# Shaping a minibinder against a PadR-domain protein

The target was a transcription regulator PadR N-terminal domain-containing protein from unclassified Chloroflexota.

Target sequence: MTSVYDKDTGEELISPRSFPKLYDKVTRLHKDYLRTLGALPRSWHNYHEWTSQCQAMGIKTHHGTPPERLSPTMIYGVFECRGYIEVRKEEKTNLNLYRLTDKGKGYLDGLLSQD

Starting minibinder: SELSVDPVIAILEALEDAVLKVVGALDDDDDEEEIEAAEEAFAGIDEDAFSSLSKAQRFLIFAAFYLMRKQRKKGEPINIEKVIKKLRKVTVRP

In silico complex, binder last:
Amino acid sequence: MTSVYDKDTGEELISPRSFPKLYDKVTRLHKDYLRTLGALPRSWHNYHEWTSQCQAMGIKTHHGTPPERLSPTMIYGVFECRGYIEVRKEEKTNLNLYRLTDKGKGYLDGLLSQD
Amino acid sequence: SELSVDPVIAILEALEDAVLKVVGALDDDDDEEEIEAAEEAFAGIDEDAFSSLSKAQRFLIFAAFYLMRKQRKKGEPINIEKVIKKLRKVTVRP
Repeated sequence: MTSVYDKDTGEELISPRSFPKLYDKVTRLHKDYLRTLGALPRSWHNYHEWTSQCQAMGIKTHHGTPPERLSPTMIYGVFECRGYIEVRKEEKTNLNLYRLTDKGKGYLDGLLSQD
Repeated sequence: SELSVDPVIAILEALEDAVLKVVGALDDDDDEEEIEAAEEAFAGIDEDAFSSLSKAQRFLIFAAFYLMRKQRKKGEPINIEKVIKKLRKVTVRP
């Protein structure tokens, strides 16, 4: 767990128990992006693999265009913070790798039952 | 110490418009269009720049958003420079 403290006063500014989801809501578009990761094997994928899967599945951005980039506020502020994905750094490239968790898979399965 | 906040600050300063949109969307999380517009603005950041951040540094970016949300909840105007000053004084524990 990660906490943020003021170095001078020791005041805890953010605690692990209050580590925030960036938003209280998972939007429809967020769900679409997470489904694309769920359509890949349950292994580690780089940013390009995930973005390419979004394009292959016909995902459209807010502007109706194919996504060329994934927002870090979504990746980390919606998915990682909820435990739907794991993030690790690939040692050779120093770039991030992403993997759907059991919790993320369960969330996606729940969406199918709602449809 | 090992934690440098300089890359965090650089991102917040370079993308000030996108930061303000994210903080605005935090107050009105019913508006999916506002959330998605804020994310589109933030997607302009280079993957290499964000991937170079440690987990602690990514956490500090979101901490900055929440400090600004706290300003707004108190009825204060959002002041990014005040938050940046505070970030220069922080440490992070795992």

All structures and outcomes here are computed predictions, and none was measured.

## Helices 4, 5 and 6 of the binder

In round 1, L67M/K86R gave a gain in predicted affinity over the starting design. On binder helix 6, K86 had only grazed target L13, whereas R86 formed salt bridges with target D6 and E11; arginine's broad charged tip is well suited to spanning neighboring acids. On helix 5, L67 had lacked a steady partner, while M67 rested against target L13. Either change could have helped, and this design became the parent.

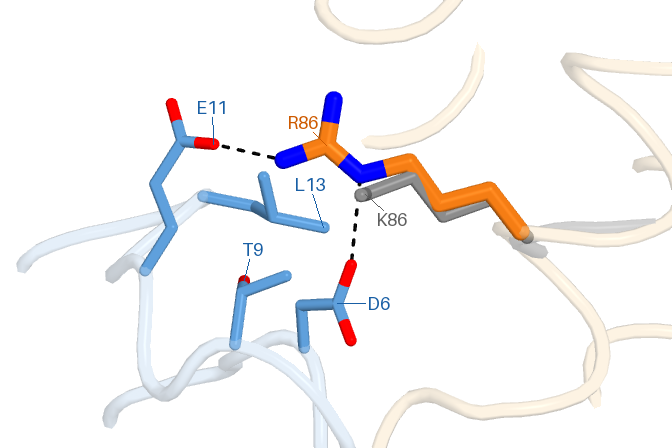
K86R near target D6, E11 and L13, with the old side chain gray, the new one orange and target residues blue. These views use one predicted model apiece and draw its polar contacts as dashes; only those that persist from model to model count as bonds in the text.

Following S52D/P94N in round 2, the binder was predicted to bind about as strongly as before. On helix 4, D52 turned serine's glancing contact with target N94 into a hydrogen bond, while the binder's terminal residue 94 still only brushed target T2. A hydrogen bond may add little when it merely replaces one to water. The parent was kept.

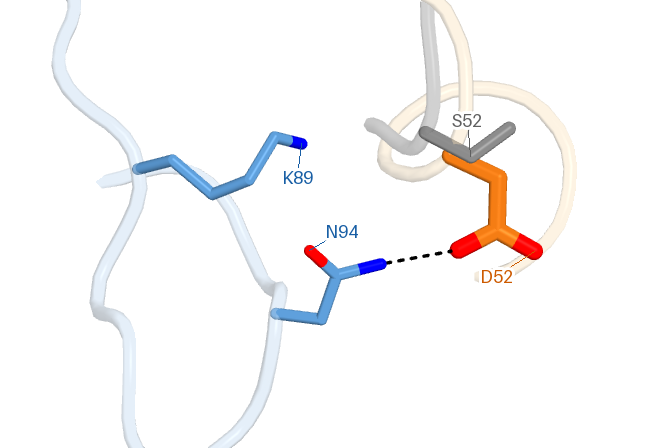
S52D beside target K89 and N94.

In round 3, the model said F65L/R86K weakened the interface. L65 on helix 5 still lay against target L22, as the phenylalanine had, but restoring lysine at 86 removed the salt bridges to target D6 and E11. Together with round 1, this suggests that arginine matters there, although the smaller side chain at 65 may also have cost something. Neither change was kept.

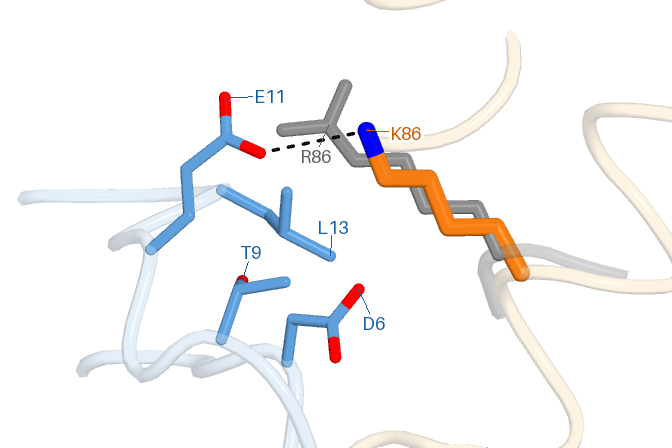
R86K near target D6, T9, E11 and L13.

## Helices 3 and 5 and the binder's loops

Round 4's E36D/E39L left predicted affinity far below the parent's. On helix 3, E36 had hydrogen-bonded to target T27 and leaned on L29 and H62, while E39 had hydrogen-bonded to target H30. The variant could not be placed reliably on the target, so its contacts are unknown. Shortening one acid and making the other hydrophobic plausibly disrupted a polar anchor. The pair was discarded.

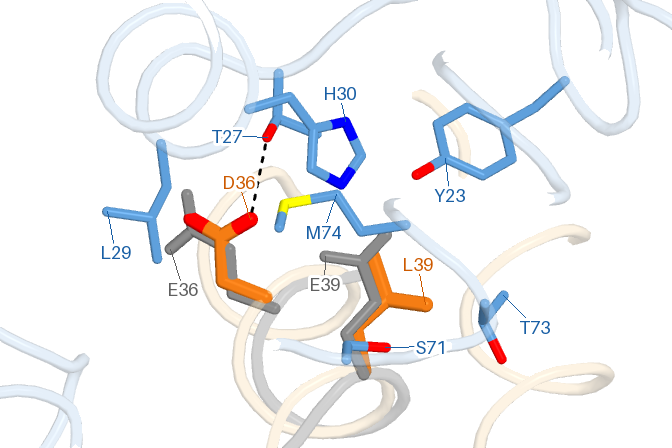
E36D/E39L with target T27, L29, H30 and S71.

Round 5 tried L60Y/P94N, and modelled binding dropped. L60 on helix 5 had nestled against target L13 and I14, but Y60 found no stable contact. Binder residue 94 remained peripheral, and P94N had already appeared in a neutral pair. The likelier cause was therefore a bulky ring fitting this aliphatic patch poorly. The parent stood.

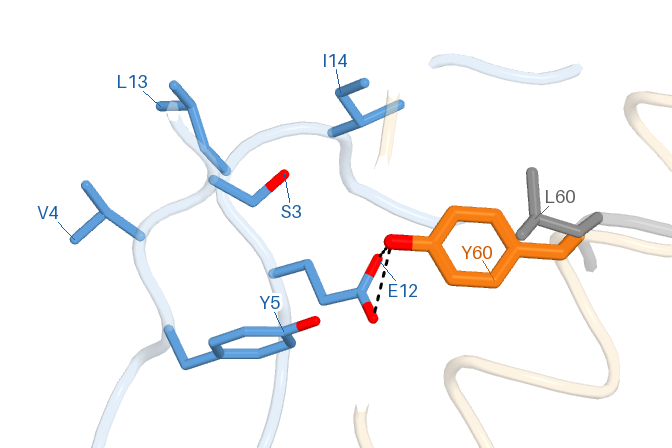
L60Y near target V4, L13 and I14.

For E39D/Y66D in round 6, the predicted verdict was neutral. The shorter D39 gave up contact with target S71 and M74, but kept the hydrogen bond to H30 and added one to Y23. On helix 5, Y66 had touched target L22 and bonded to the backbone of K21 and L22; D66 only rested on K21. A gain and a loss may have cancelled, and neither change was adopted.

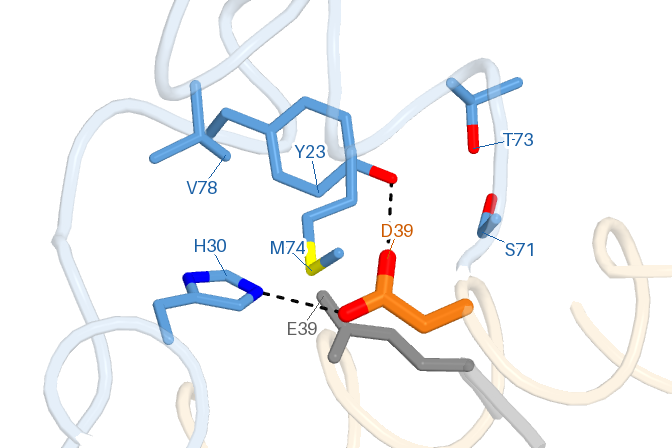
E39D among target Y23, H30, S71 and M74.

In round 7, E39H/F42S brought a loss of predicted affinity. H39 occupied much the same site as the glutamate but lacked its hydrogen bond to target H30. Further along helix 3, F42 had covered target P72 and T73; S42 hydrogen-bonded to S71 and T73 but no longer reached P72. The new polar contacts apparently could not replace the acid and the ring, so the parent stayed.

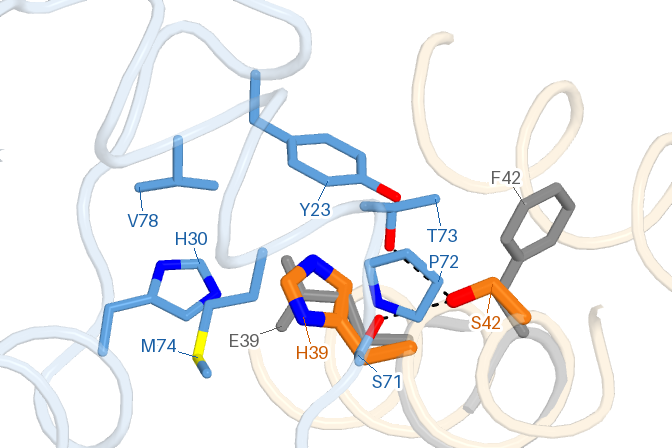
E39H/F42S with target H30, S71, P72 and T73.

After L3W/D30W in round 8, the binder was expected to bind more weakly. Both positions lie in binder loops. W3 traded leucine's contact with target V4 for one with T2, and W30, like the aspartate, hardly reached target K25. Binder E32 and I35 also lost their packing against K25, so the large rings may have unsettled nearby contacts. Both changes were dropped.

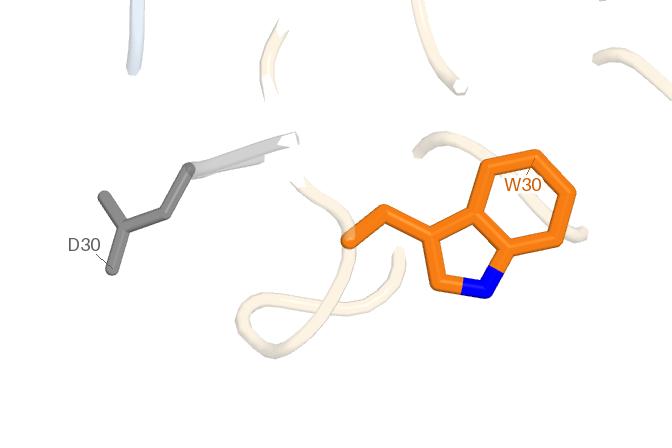
D30W, with the old binder laid onto the new pose and no target residue close enough to draw.

## Helix 3 at target H62 and H30, and helix 5 at I14

According to the model, E33Y/E36I in round 9 greatly weakened the interface. Binder E33 had only skimmed target H62, whereas E36 had made a hydrogen bond to target T27 that an isoleucine side chain cannot form. No trustworthy bound arrangement emerged, and the variant was set aside. As in round 4, suspicion falls on losing E36, though neither round isolated it.

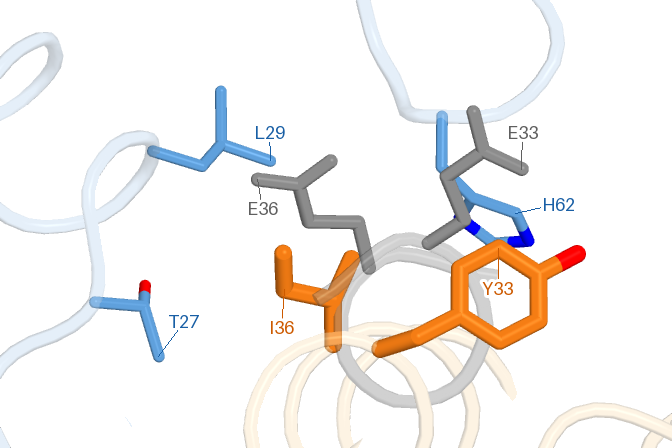
E33Y/E36I near target T27, L29 and H62.

With A37E/E39D in round 10, predicted affinity improved over the parent. A37 on helix 3 had no lasting contact, but the longer E37 hydrogen-bonded to target H62, as binder E40 now did too. D39 kept the bond to target H30 and added bonds to Y23 and T73, suggesting that a short acid fits this polar pocket well. The pair shared the credit and entered the new parent.

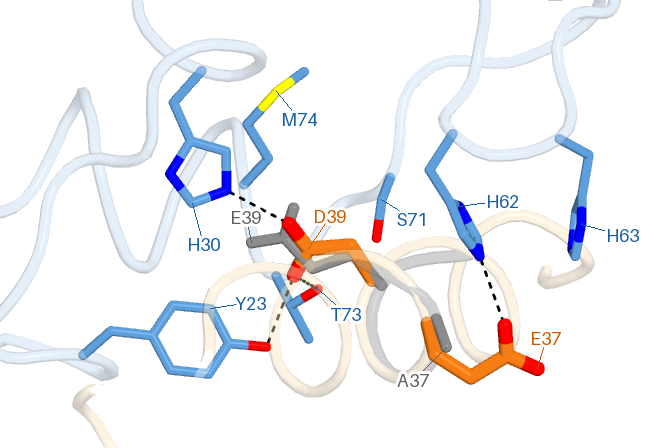
A37E/E39D with target Y23, H30, H62 and T73.

Round 11 tried A43I/F59Y, and binding held steady in the model. On helix 3, I43 kept alanine's contact with target S71 and also reached R69. On helix 5, Y59 left target F19, picked up I14, and hydrogen-bonded to E80 and the backbone of Y76 and C81. The contacts do not explain why these additions brought no benefit. The parent was unchanged.

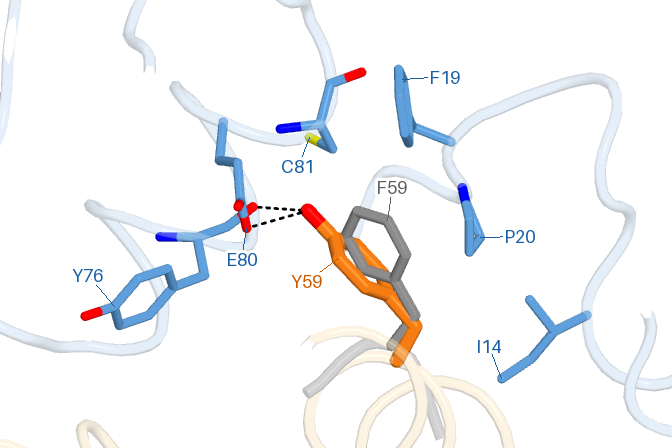
F59Y among target I14, F19, Y76, E80 and C81.

For E36R/L60K in round 12, the computed verdict was unfavorable. R36 still touched target L29 and H62, but exchanged the hydrogen bond to T27 for bonds to the backbone of target K60 and T61. The binder's new lysine at 60 lost leucine's contact with target I14, a hydrophobic partner poorly suited to a charge. Either loss would fit earlier rounds, and neither change was kept.

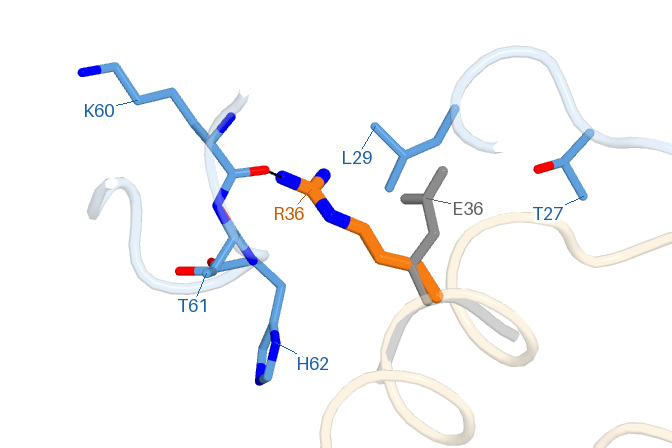
E36R near target T27, L29, K60, T61 and H62.

## The binder's strand and helices 2 to 4

In round 13, I35E/V90E produced a large loss of predicted affinity. On helix 3, E35 kept isoleucine's contacts with target Y23 and T27 but lost K25. In the binder's strand, V90 had sat against target V4, whereas E90 bonded to the backbone of target K7. Putting charges where hydrophobic side chains had been was probably costly at one or both sites. The parent remained.

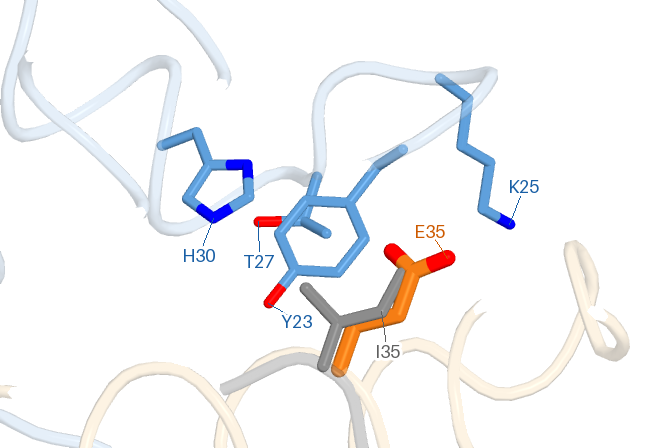
I35E beside target Y23, K25, T27 and H30.

Following A43G/E47A in round 14, predicted binding was about as strong as before. G43 made only faint contact with target S71, which alanine had rested on. On helix 4, A47 still met target Y47, as the glutamate had. Neither original side chain appeared essential, but the changes were not carried forward.

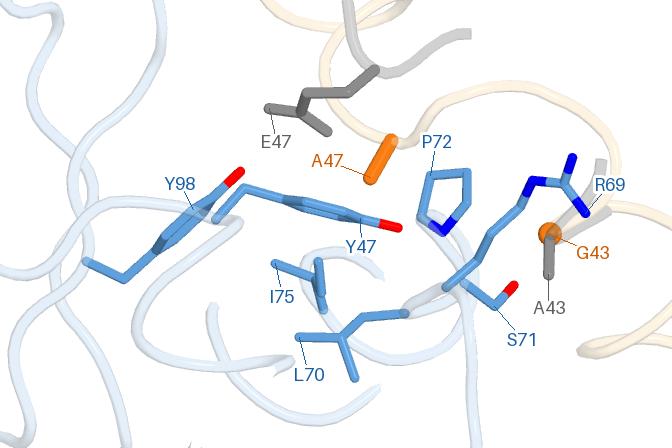
A43G/E47A with target Y47, R69, S71 and P72.

In round 15, the model indicated that V22L/D39S sharply weakened the interface. On helix 2, the larger side chain at binder position 22 shifted its contact from target L22 to Y23. S39 still bonded to target T73 but lost Y23 and H30, and binder Y66 came away from target L22. Serine may be too short and neutral for the pocket, though crowding at position 22 could also have contributed. The pair was discarded.

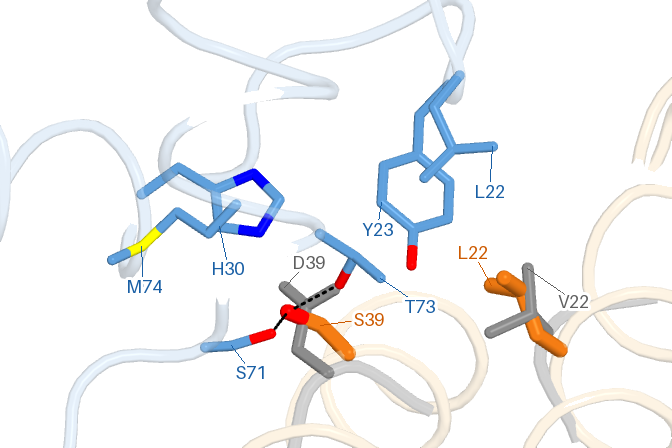
V22L/D39S with target L22, Y23, H30 and T73.

## Helix 5 along the target's loop from E11 to L22

Round 16's F59R/R69L raised predicted affinity above the parent's. F59 had lain against target F19, P20 and C81. R59 kept F19, reached I14 and hydrogen-bonded to the backbone of target S18, as suits a long side chain with a polar tip. Binder position 69 had no steady target contact before or after, so R59 is the more visible explanation, although leucine could have helped by stabilizing helix 5. Both changes entered the parent.

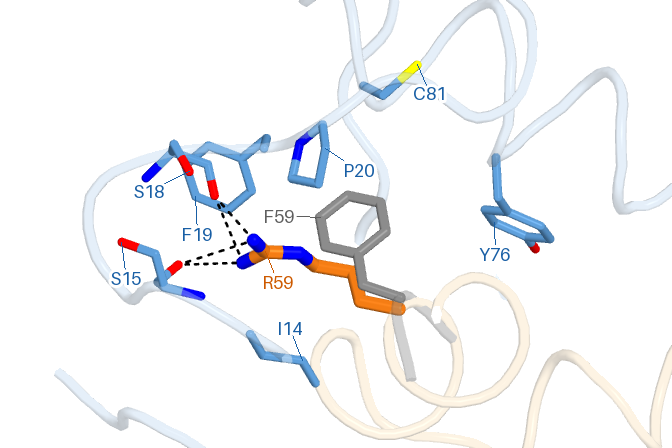
F59R among target I14, S18, F19, P20 and C81.

Round 17 tried Y66D/K70E, and modelled binding fell. D66 moved to target K21, giving up tyrosine's packing and backbone hydrogen bond at L22. The charge reversal at binder position 70 swapped a salt bridge with target E11 for one with K21. Binder V22 and L26 also lost contact with target L22, so the new polar links apparently did not repay the lost hydrophobic cover. The parent was retained.

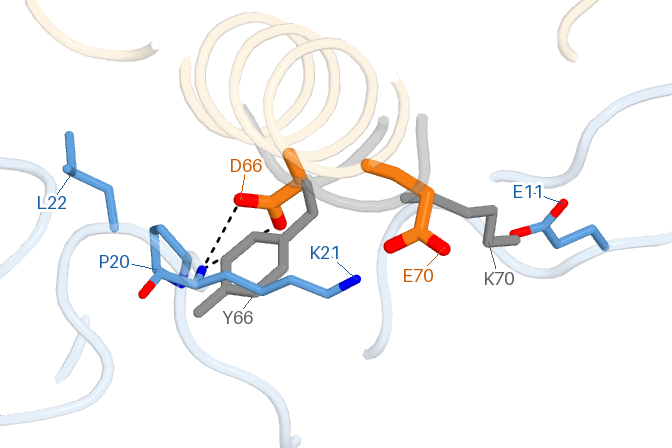
Y66D/K70E near target E11, P20, K21 and L22.

## The whole interface

The best design came from round 16. It carried A37E/E39D/F59R/L67M/R69L/K86R and was predicted to bind far better than the start, with a confidently modelled interface.

Final sequence: SELSVDPVIAILEALEDAVLKVVGALDDDDDEEEIEEADEAFAGIDEDAFSSLSKAQRRLIFAAFYMMLKQRKKGEPINIEKVIKRLRKVTVRP

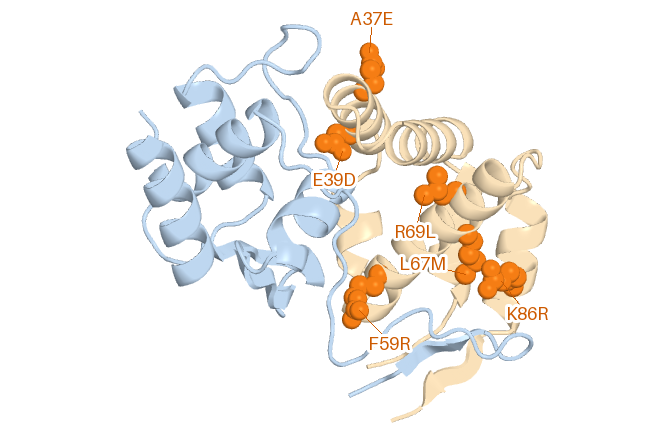
The final complex, with the target pale blue, the binder pale orange and side chains that differ from the start as orange spheres.

Because changes came in pairs, preferences at single positions are inferences. On binder helix 3, the predictions favor acids of particular lengths: glutamate at 36 for target T27, and aspartate or glutamate at 39 for target H30. The best combination paired D39, which also bonded to target Y23 and T73, with E37 beside target H62.

Around that polar center, they favor hydrophobic side chains: binder I35 on target Y23, F42 on target P72, L60 on target L13 and I14, and V90 on target V4, where the binder's strand pairs with the target's backbone. Binder F65 and Y66 cover target L22, although losing Y66 was tolerated alongside E39D. Binder F50 and F62 rest against target Y76 but were never varied.

Facing target D6 and E11, the predictions favor positive charge, with arginine at binder position 86 and lysine at 70. Arginine also appears to suit position 59, beside target S18 and F19. Binder positions 43, 47, 52 and 94 look more forgiving. The changes to avoid, by these predictions, are replacing E36, removing the acid at 39, putting charges at 35, 60 or 90, and adding large rings at 3, 30 or 60.